A binder to this site on a bacterial YaeQ family protein has a mixed surface to cover. Exposed strands and loops place hydrophobic side chains among charges of both signs, and any polar group that is buried needs a partner to replace the water it loses. All structures and binding effects here are computed, not measured.

Target sequence: MALKPTIYKVELQLSDTDRHCYETCHMTLAQHPSETLQRMMVRLMVFGINYHQDLSFTRGLSSTDEPELWQVGPDGQIEHWIELGQASPDRLRKAVSRAPKISLYAYGREVDTWWEKQGQAISGLPKVTVWRFEDREVEPLEMFVSRSMQLSLTISDGELYLSDSNNHLSLKAVQLHFEK

The starting binder is a nanobody (VHH): EVQLVESGGGLVQPGGSLRLSCAASRFTINKANMYWVRQAPGKGLEWVSEIMKRANITKYPDSVKGRFTISRDNAKNTLYLQMNSLRPEDTAVYYCAAIPGAYSYYGFVEAIDYRGQGTLVTVSS

The predicted pose of the binder on its target:
């Protein structure tokens, strides 16, 4: 039995007042069979936070050599490498050799435990900025999921306000700093 | 409305070459990942090349790697497929295709938003 991704179409009206970025983004999200709807929606939020015309989703879970998203300039150089989840220091060290800017977005119940154990090693890496979402804020993201989504995302003072015709919520990516 | 028009197909002997073109209107090909896909008689759609939006990063399945080259001319808003060393199994209707937005993944023919009418390539001795 061949496993195929589930395809979602998204119209994202982005109003990022922090970066003065106002775009209507039309995109396709491919959900790998092993990916939760929550993770797919977190990918979309991270796309909005980091929007750039050269930003793309990658093969993600289907590849060990690619991040979740990357910004690749016209010359083919990776300008921003974006990881999702509780990445290991070894994985991030490899990313440091591939790009001048690395962002990691952690989420889920184990973020505090992971950060306590791995945070010192990760904080020692150059070029890496680490963010987290609160689990309670990302769990309800799947209520927006349909095969054709029309979403509005407003970003103001670091807060994300997501809405469609029926639902709204807010969430925030908070930068992590390792403190002993 | 978005329109993609393929041309350049025809009959060619094994080992020959063809260059396919895809003219786009009301759609800027540099702003989307662009694809060539094909459908052989009695078969489903098969991805055969990808070029990344805004960059000349290309990808190919093993079946055509080294023989096919995807390219684009942004000034003419036109996508190309150079096909060399053609084989009888390359016989198919070839389609120019787009997946708007931020996705770079070969093999997801299900994700195609826009596709032209196709151009027939027949490789026969």
């Amino acid at each position: 039995m061949a496993l195929k991704p589930t395809i979602y179409k998204v119209e994202l009206q982005l109003s990022d007042t922090d970066r003065h970025c106002y775009e209507t983004c039309h995109m396709t999200l491919a959900q790998h069979p092993s990916e939760t709807l929550q993770r797919m929606m977190v990918r979309l939020m991270v796309f909005g936070i980091n929007y750039h015309q050269d930003l793309s989703f990658t093969r993600g879970l289907s590849s060990t050599d690619e991040p979740e998203l990357w910004q690749v300039g016209p010359d083919g150089q990776i300008e921003h490498w974006i990881e999702l989840g509780q990445a290991s220091p070894d994985r991030l060290r490899k990313a440091v050799s591939r790009a001048p800017k690395i962002s990691l977005y952690a989420y889920g119940r184990e973020v505090d435990t992971w950060w306590e154990k791995q945070g010192q090693a990760i904080s020692g890496l150059p070029k890496v900025t680490v963010w987290r979402f609160e689990d309670r804020e990302v769990e309800p993201l799947e209520m927006f999921v349909s095969r054709s989504m029309q979403l509005s995302l407003t970003i103001s003072d670091g807060e994300l306000y997501l809405s469609d015709s029926n639902n709204h919520l807010s969430l925030k990516a908070v930068q992590l700093h390792f403190e002993k | 409305e978005v329109q993609l028009v393929e041309s350049g197909g025809g009959l060619v002997q094994p080992g020959g070459s063809l260059r396919l073109s895809c003219a786009a209107s009301r759609f800027t090909i540099n702003k989307a990942n662009m694809y060539w896909v094909r459908q052989a008689p009695g078969k489903g759609l098969e991805w055969v090349s990808e070029i990344m939006k805004r960059a000349n990063i290309t990808k190919y399945p093993d079946s055509v790697k080294g023989r096919f080259t995807i390219s684009r001319d942004n000034a003419k808003n036109t996508l190309y497929l150079q096909m060399n060393s053609l084989r009888p199994e390359d016989t198919a209707v070839y389609y120019c295709a787009a997946i708007p937005g931020a996705y770079s993944y070969y093999g997801f023919v299900e994700a195609i938003d826009y596709r032209g009418q196709g151009t027939l390539v027949t490789v026969s001795s």

Residues are numbered sequentially along each chain, without an antibody numbering scheme. Each trial mutates the best design so far, called the parent, and is compared with it.

## Trial 1: D113→I

In the binder's CDR3, D113 forms a salt bridge with target K9. Bearing D113→I, the binder is predicted to bind less strongly. No reliable pose emerges, but isoleucine cannot pair with a charge, so losing the bridge is the likely cost. D113 stays.

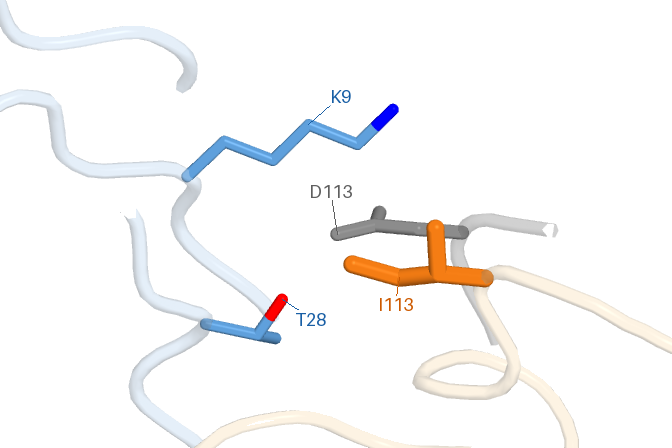
D113→I near target K9 and T28, with the old side chain gray, the new one orange and target residues blue. Only one of the repeated predictions is pictured each time, with dashes for its possible hydrogen bonds; the discussion ignores those that don't recur across predictions.

## Trial 2: K53→D and Y103→A

K53 in CDR2 hydrogen-bonds to the backbone of target L55, and Y103 in CDR3 rests on target A30 and F57. With K53→D and Y103→A applied, binding is presumably reduced. The variant cannot be placed with confidence. Losing either a hydrogen-bond donor or an aromatic ring could be responsible, and neither mutation is kept.

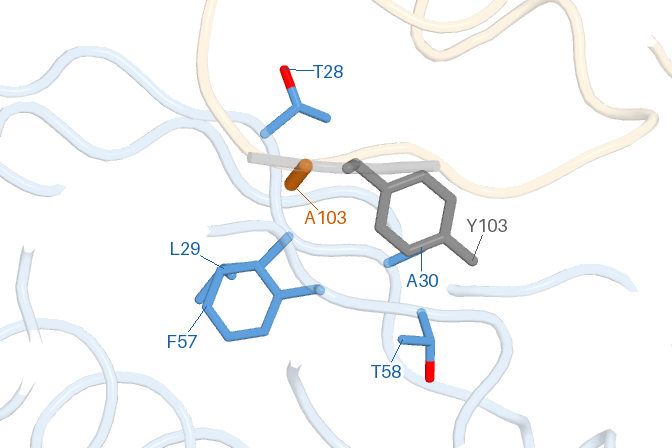
Y103→A beside target T28, A30 and F57.

## Trial 3: A102→S

A102 in CDR3 lies against target F57. Following A102→S, predicted affinity is roughly maintained. Serine only grazes target S56 and F57, and binder A111 loses its contacts with target I7 and K9. These contacts do not explain why so little changes. The parent keeps alanine.

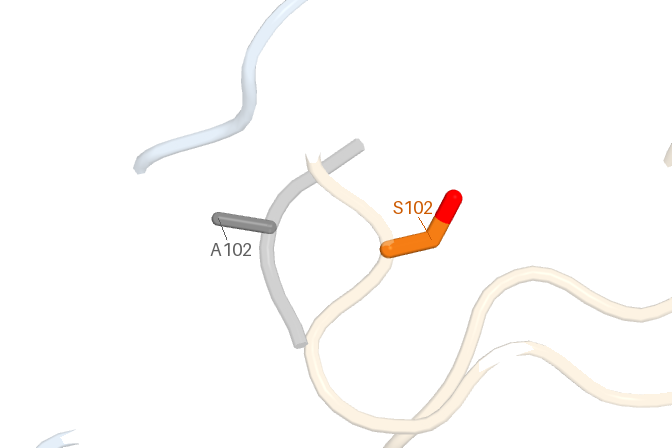
A102→S, with the old binder laid onto the new pose and no target residue close enough to draw.

## Trial 4: Y105→S

Y105 in CDR3 leans on target loop residues R59 and S62. Variant Y105→S is predicted to be affinity-enhancing and becomes the parent. Serine makes no lasting target contact, but binder Y103 now reaches target T28. Removing the bulky ring may let the rest of CDR3 settle more comfortably.

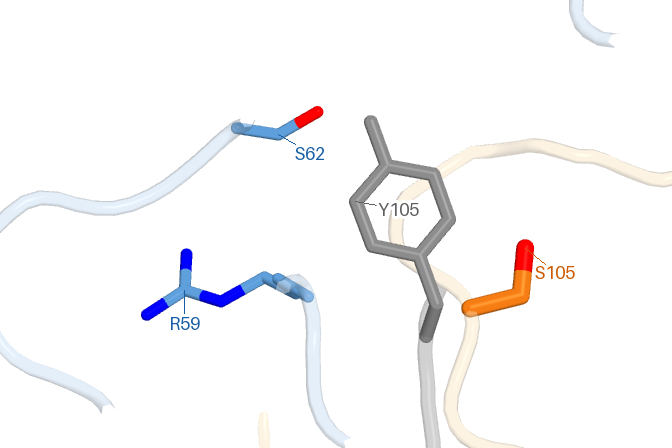
Y105→S beside target R59 and S62.

## Trial 5: R54→W and K59→D

In CDR2, R54 touches target Q53 and forms a salt bridge with target D54, while binder K59 pairs with target E66. Introducing R54→W and K59→D greatly decreases predicted affinity, and both are dropped. No dependable pose results. The pair probably breaks both bridges, and the aspartate may also repel target E66, though the two effects cannot be separated.

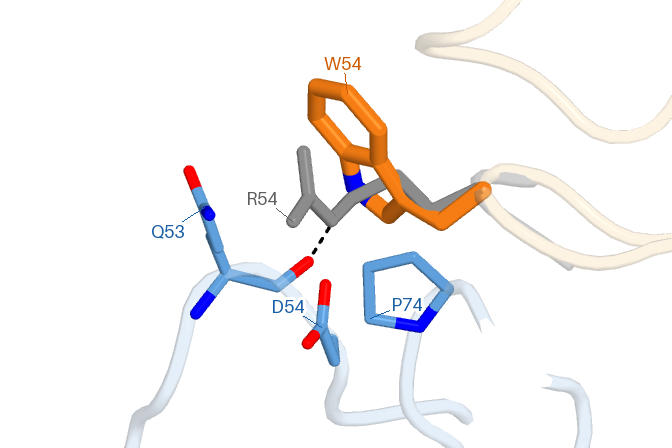
R54→W near target Q53, D54 and P74.

## Trial 6: E110→L

E110 in CDR3 sits against target K4 in a salt bridge. Bearing E110→L, the binder is expected to bind far less strongly. Its placement is uncertain, but leucine offers similar bulk without the charge, which suggests that the carboxylate matters. E110 stays.

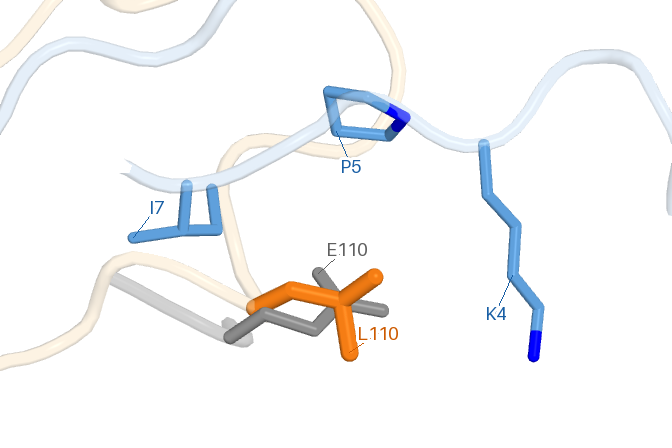
E110→L near target K4, P5 and I7.

## Trial 7: I57→S and Y106→E

I57 in CDR2 contacts target V72, and Y106 in CDR3 lies along target R59. With I57→S and Y106→E applied, modelled binding is reduced, so the parent stands.

The pose shifts. Serine hydrogen-bonds to target R59 and E66 and touches target W70, while the glutamate only brushes target P5. Binder K59 loses its salt bridge, and binder M52 trades target V72 for T58 and R59. The new hydrogen bonds apparently fail to repay what is lost.

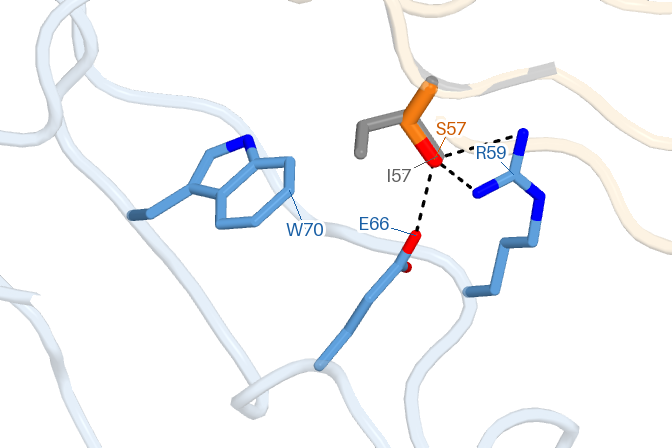
I57→S with target R59, E66 and W70, the old binder laid onto the new pose.

## Trial 8: G101→P and S104→A

In CDR3, G101 just reaches target H26, and S104 shares a backbone-to-backbone hydrogen bond with target F57. Following G101→P and S104→A, computed affinity decreases, and neither is retained.

Proline presses on target H26, and alanine meets target T28 but lacks the backbone bond. Binder A102, Y103 and A111 each lose some packing. Since alanine could in principle make the same backbone bond, the loop has probably changed shape, through either mutation or both.

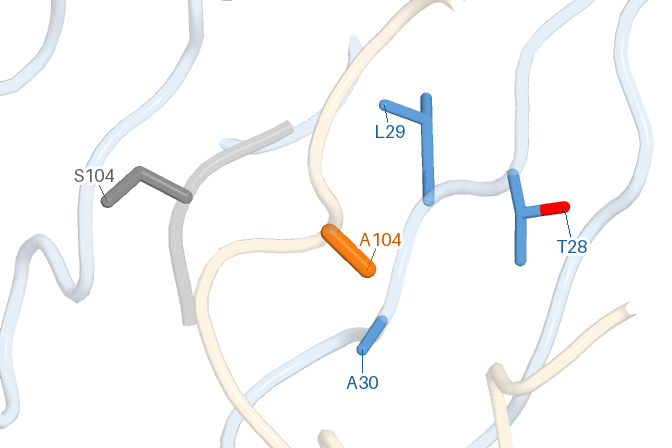
S104→A with target T28, L29 and A30, the old binder laid onto the new pose.

## Trial 9: Y103→I and F108→Y

In the parent's CDR3, Y103 covers target T28 and A30, and F108 rests on target P5. The variant with Y103→I and F108→Y is predicted to be roughly affinity-preserving, and the parent is unchanged.

Isoleucine contacts target F57, which binder A102 relinquishes. The new tyrosine touches target P5 and A30 and hydrogen-bonds to target S62. Both mutations may be neutral, or one may offset the other.

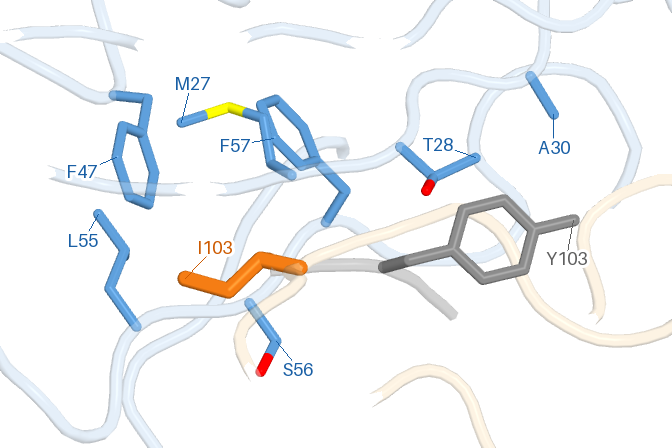
Y103→I among target T28, A30, F47 and F57.

## Trial 10: F108→W and E110→G

Binder F108 and E110 engage adjacent target residues, P5 by packing and K4 by a salt bridge. Introducing F108→W and E110→G lowers predicted affinity, and both are discarded. Tryptophan spreads over target K4 and P5, whereas glycine holds no steady contact. The larger ring seemingly cannot make up for the missing charge pair.

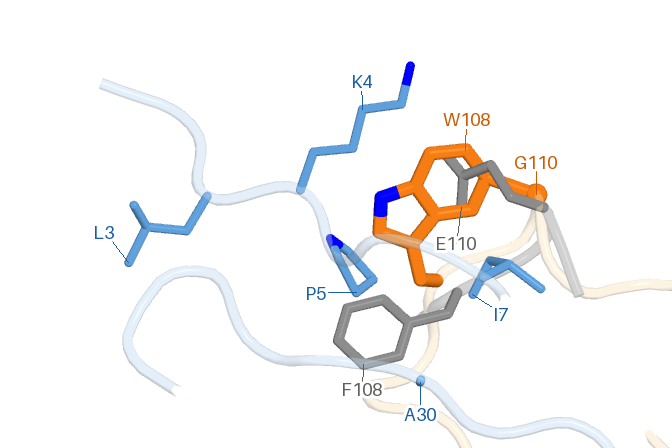
F108→W and E110→G near target K4, P5, I7 and A30.

## Trial 11: A55→S and E110→A

A55 in CDR2 skims target V72, G73, P74 and G76, while binder E110 pairs with target K4. Bearing A55→S and E110→A, the binder is predicted to bind much less strongly, and the parent remains. There is no trustworthy pose to inspect. Loss of the glutamate would fit trials 6 and 10, although the serine may contribute.

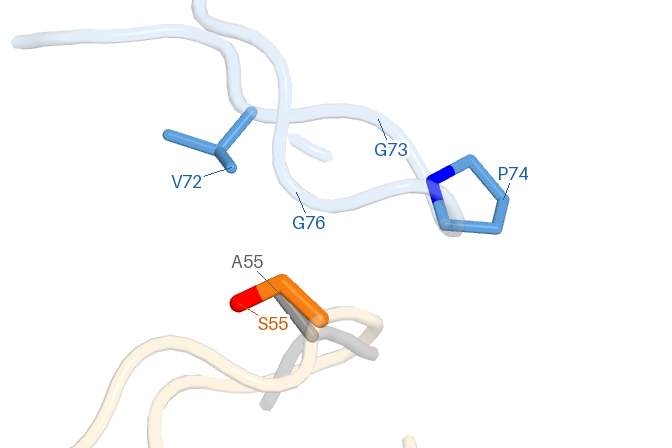
A55→S beside target V72, G73, P74 and G76.

## Trial 12: S104→R and Y106→T

Binder S104 bonds to the backbone of target F57, and binder Y106 flanks target R59. With S104→R and Y106→T applied, predicted binding is sharply reduced, so neither carries forward. The complex is too uncertain to read. Arginine may crowd a spot where the backbones meet, and threonine may cover target R59 less well than a ring.

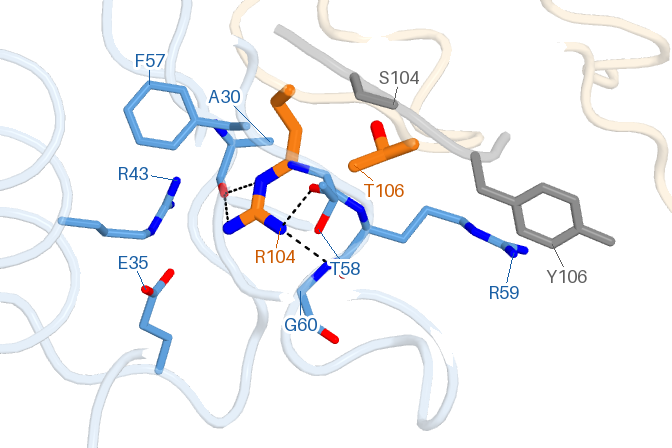
S104→R and Y106→T near target R43, F57, T58 and R59.

## Trial 13: N33→F and F108→Y

N33 in CDR1 has no stable target contact, and binder F108 touches target P5. Following N33→F and F108→Y, predicted affinity increases greatly, and this variant becomes the parent.

Phenylalanine settles on target S56. Tyrosine keeps target P5, adds A30 and hydrogen-bonds to S62, as in trial 9. Elsewhere, binder A102 exchanges packing on target F57 for a backbone hydrogen bond, binder Y103 reaches that same residue, and binder Y106 gains a backbone hydrogen bond to target R59. Binder A111 loses its bond to target K9. The two mutations plausibly seat CDR3 better, but this trial cannot divide the credit.

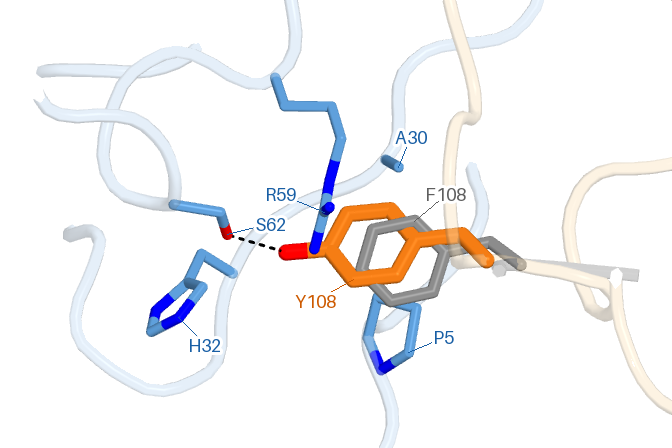
F108→Y with target P5, A30, H32, R59 and S62.

## Trial 14: K53→Y

Binder K53 now hydrogen-bonds to the backbones of target Q53 and L55 and lies against target D54. Variant K53→Y is predicted to be strongly affinity-lowering. Of those contacts, tyrosine keeps only the bond to Q53, and binder A102 and D113 lose hydrogen bonds too. A flexible, positive lysine probably suits this cluster of backbone oxygens beside an acid better than a rigid ring does. K53 stays.

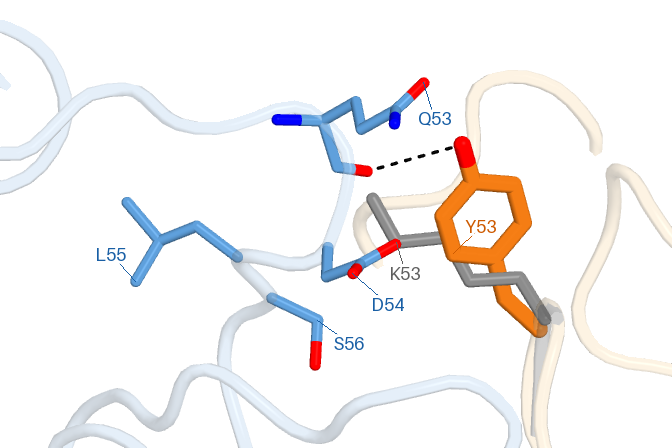
K53→Y beside target Q53, D54, L55 and S56.

## Trial 15: A55→L

Binder A55 lightly touches target V72 and the loop that follows it. Introducing A55→L greatly decreases computed affinity. Leucine does pack against target V72, but binder K53, Y103 and E110 each give up a contact. The extra bulk may push the binder out of position, so a light contact need not mean room to fill. Alanine is retained.

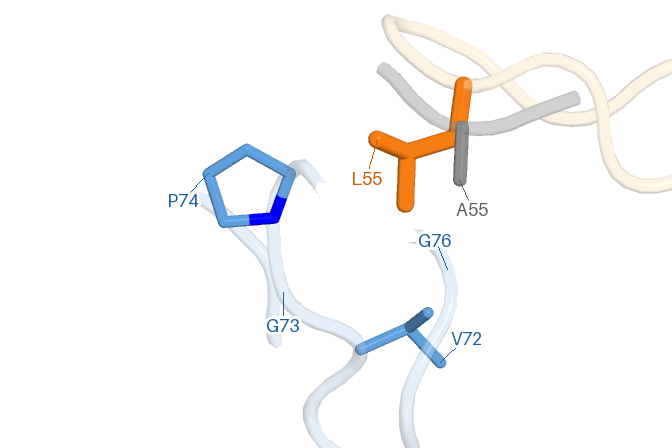
A55→L beside target V72, G73, P74 and G76.

## Trial 16: A111→G

A111 in CDR3 grazes target I7, K9 and T28. Bearing A111→G, the binder is expected to bind less strongly. Glycine makes a backbone hydrogen bond to target K9, yet binder Y106 and Y108 lose their bonds to target R59 and S62. Added flexibility may loosen the loop. A111 stays.

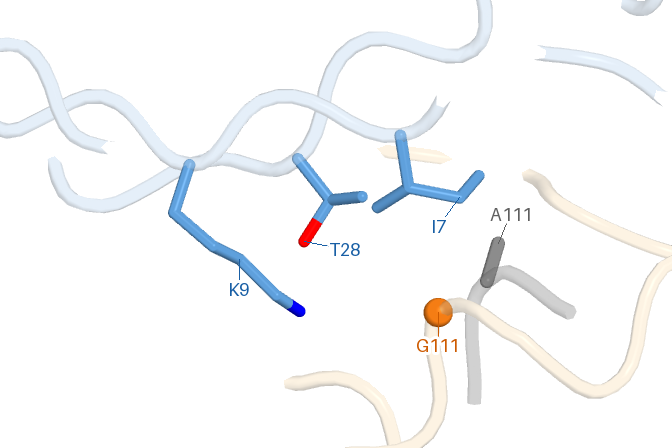
A111→G near target I7, K9 and T28.

## Trial 17: F33→A

Binder F33 rests on target S56. With F33→A applied, binding is presumably reduced, and the parent is kept. Alanine makes no persistent contact, and binder Y106 and D113 lose hydrogen bonds to target R59 and T28. This single mutation suggests that the ring contributes in its own right, perhaps by steadying CDR3.

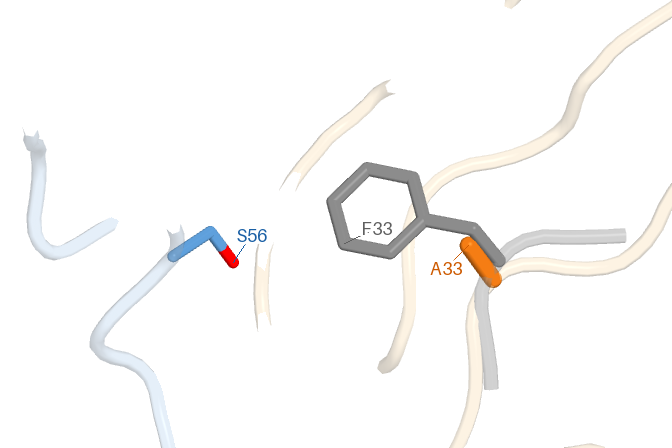
F33→A beside target S56.

## What the target wants

The best design is that of trial 13. It carries N33→F, Y105→S and F108→Y and is predicted to bind far better than the start, with moderate confidence in the modelled interface.

Final sequence: EVQLVESGGGLVQPGGSLRLSCAASRFTINKAFMYWVRQAPGKGLEWVSEIMKRANITKYPDSVKGRFTISRDNAKNTLYLQMNSLRPEDTAVYYCAAIPGAYSSYGYVEAIDYRGQGTLVTVSS

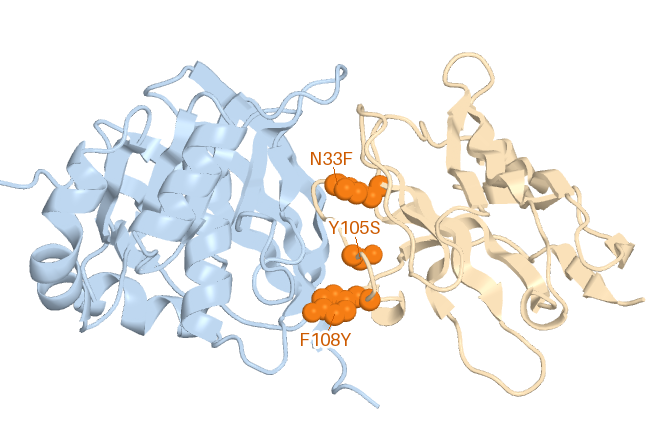
The final complex, with the target pale blue, the binder pale orange and side chains that differ from the start as orange spheres.

The predictions favor matched charges: basic binder residues at 53, 54 and 59 facing target D54, its neighboring backbone and E66, and acidic ones at 110 and 113 near target K4 and K9. Every variant lacking E110 fares worse, although the final model shows it packing without a salt bridge.

They also favor aromatic binder residues, with F33 on target S56, Y106 along target R59 and Y108 between target P5 and S62, together with a large hydrophobic side chain at 103 near target F57. Binder M52, never varied, covers target W70 and V72. Small residues appear to suit binder positions 102 and 104, whose backbones bond to target F57, as well as position 105.

The changes to avoid, by these predictions, are removing or reversing the paired charges, adding bulk at binder position 55 and placing glycine at 111. A new local contact seems to help only if the rest of the interface holds.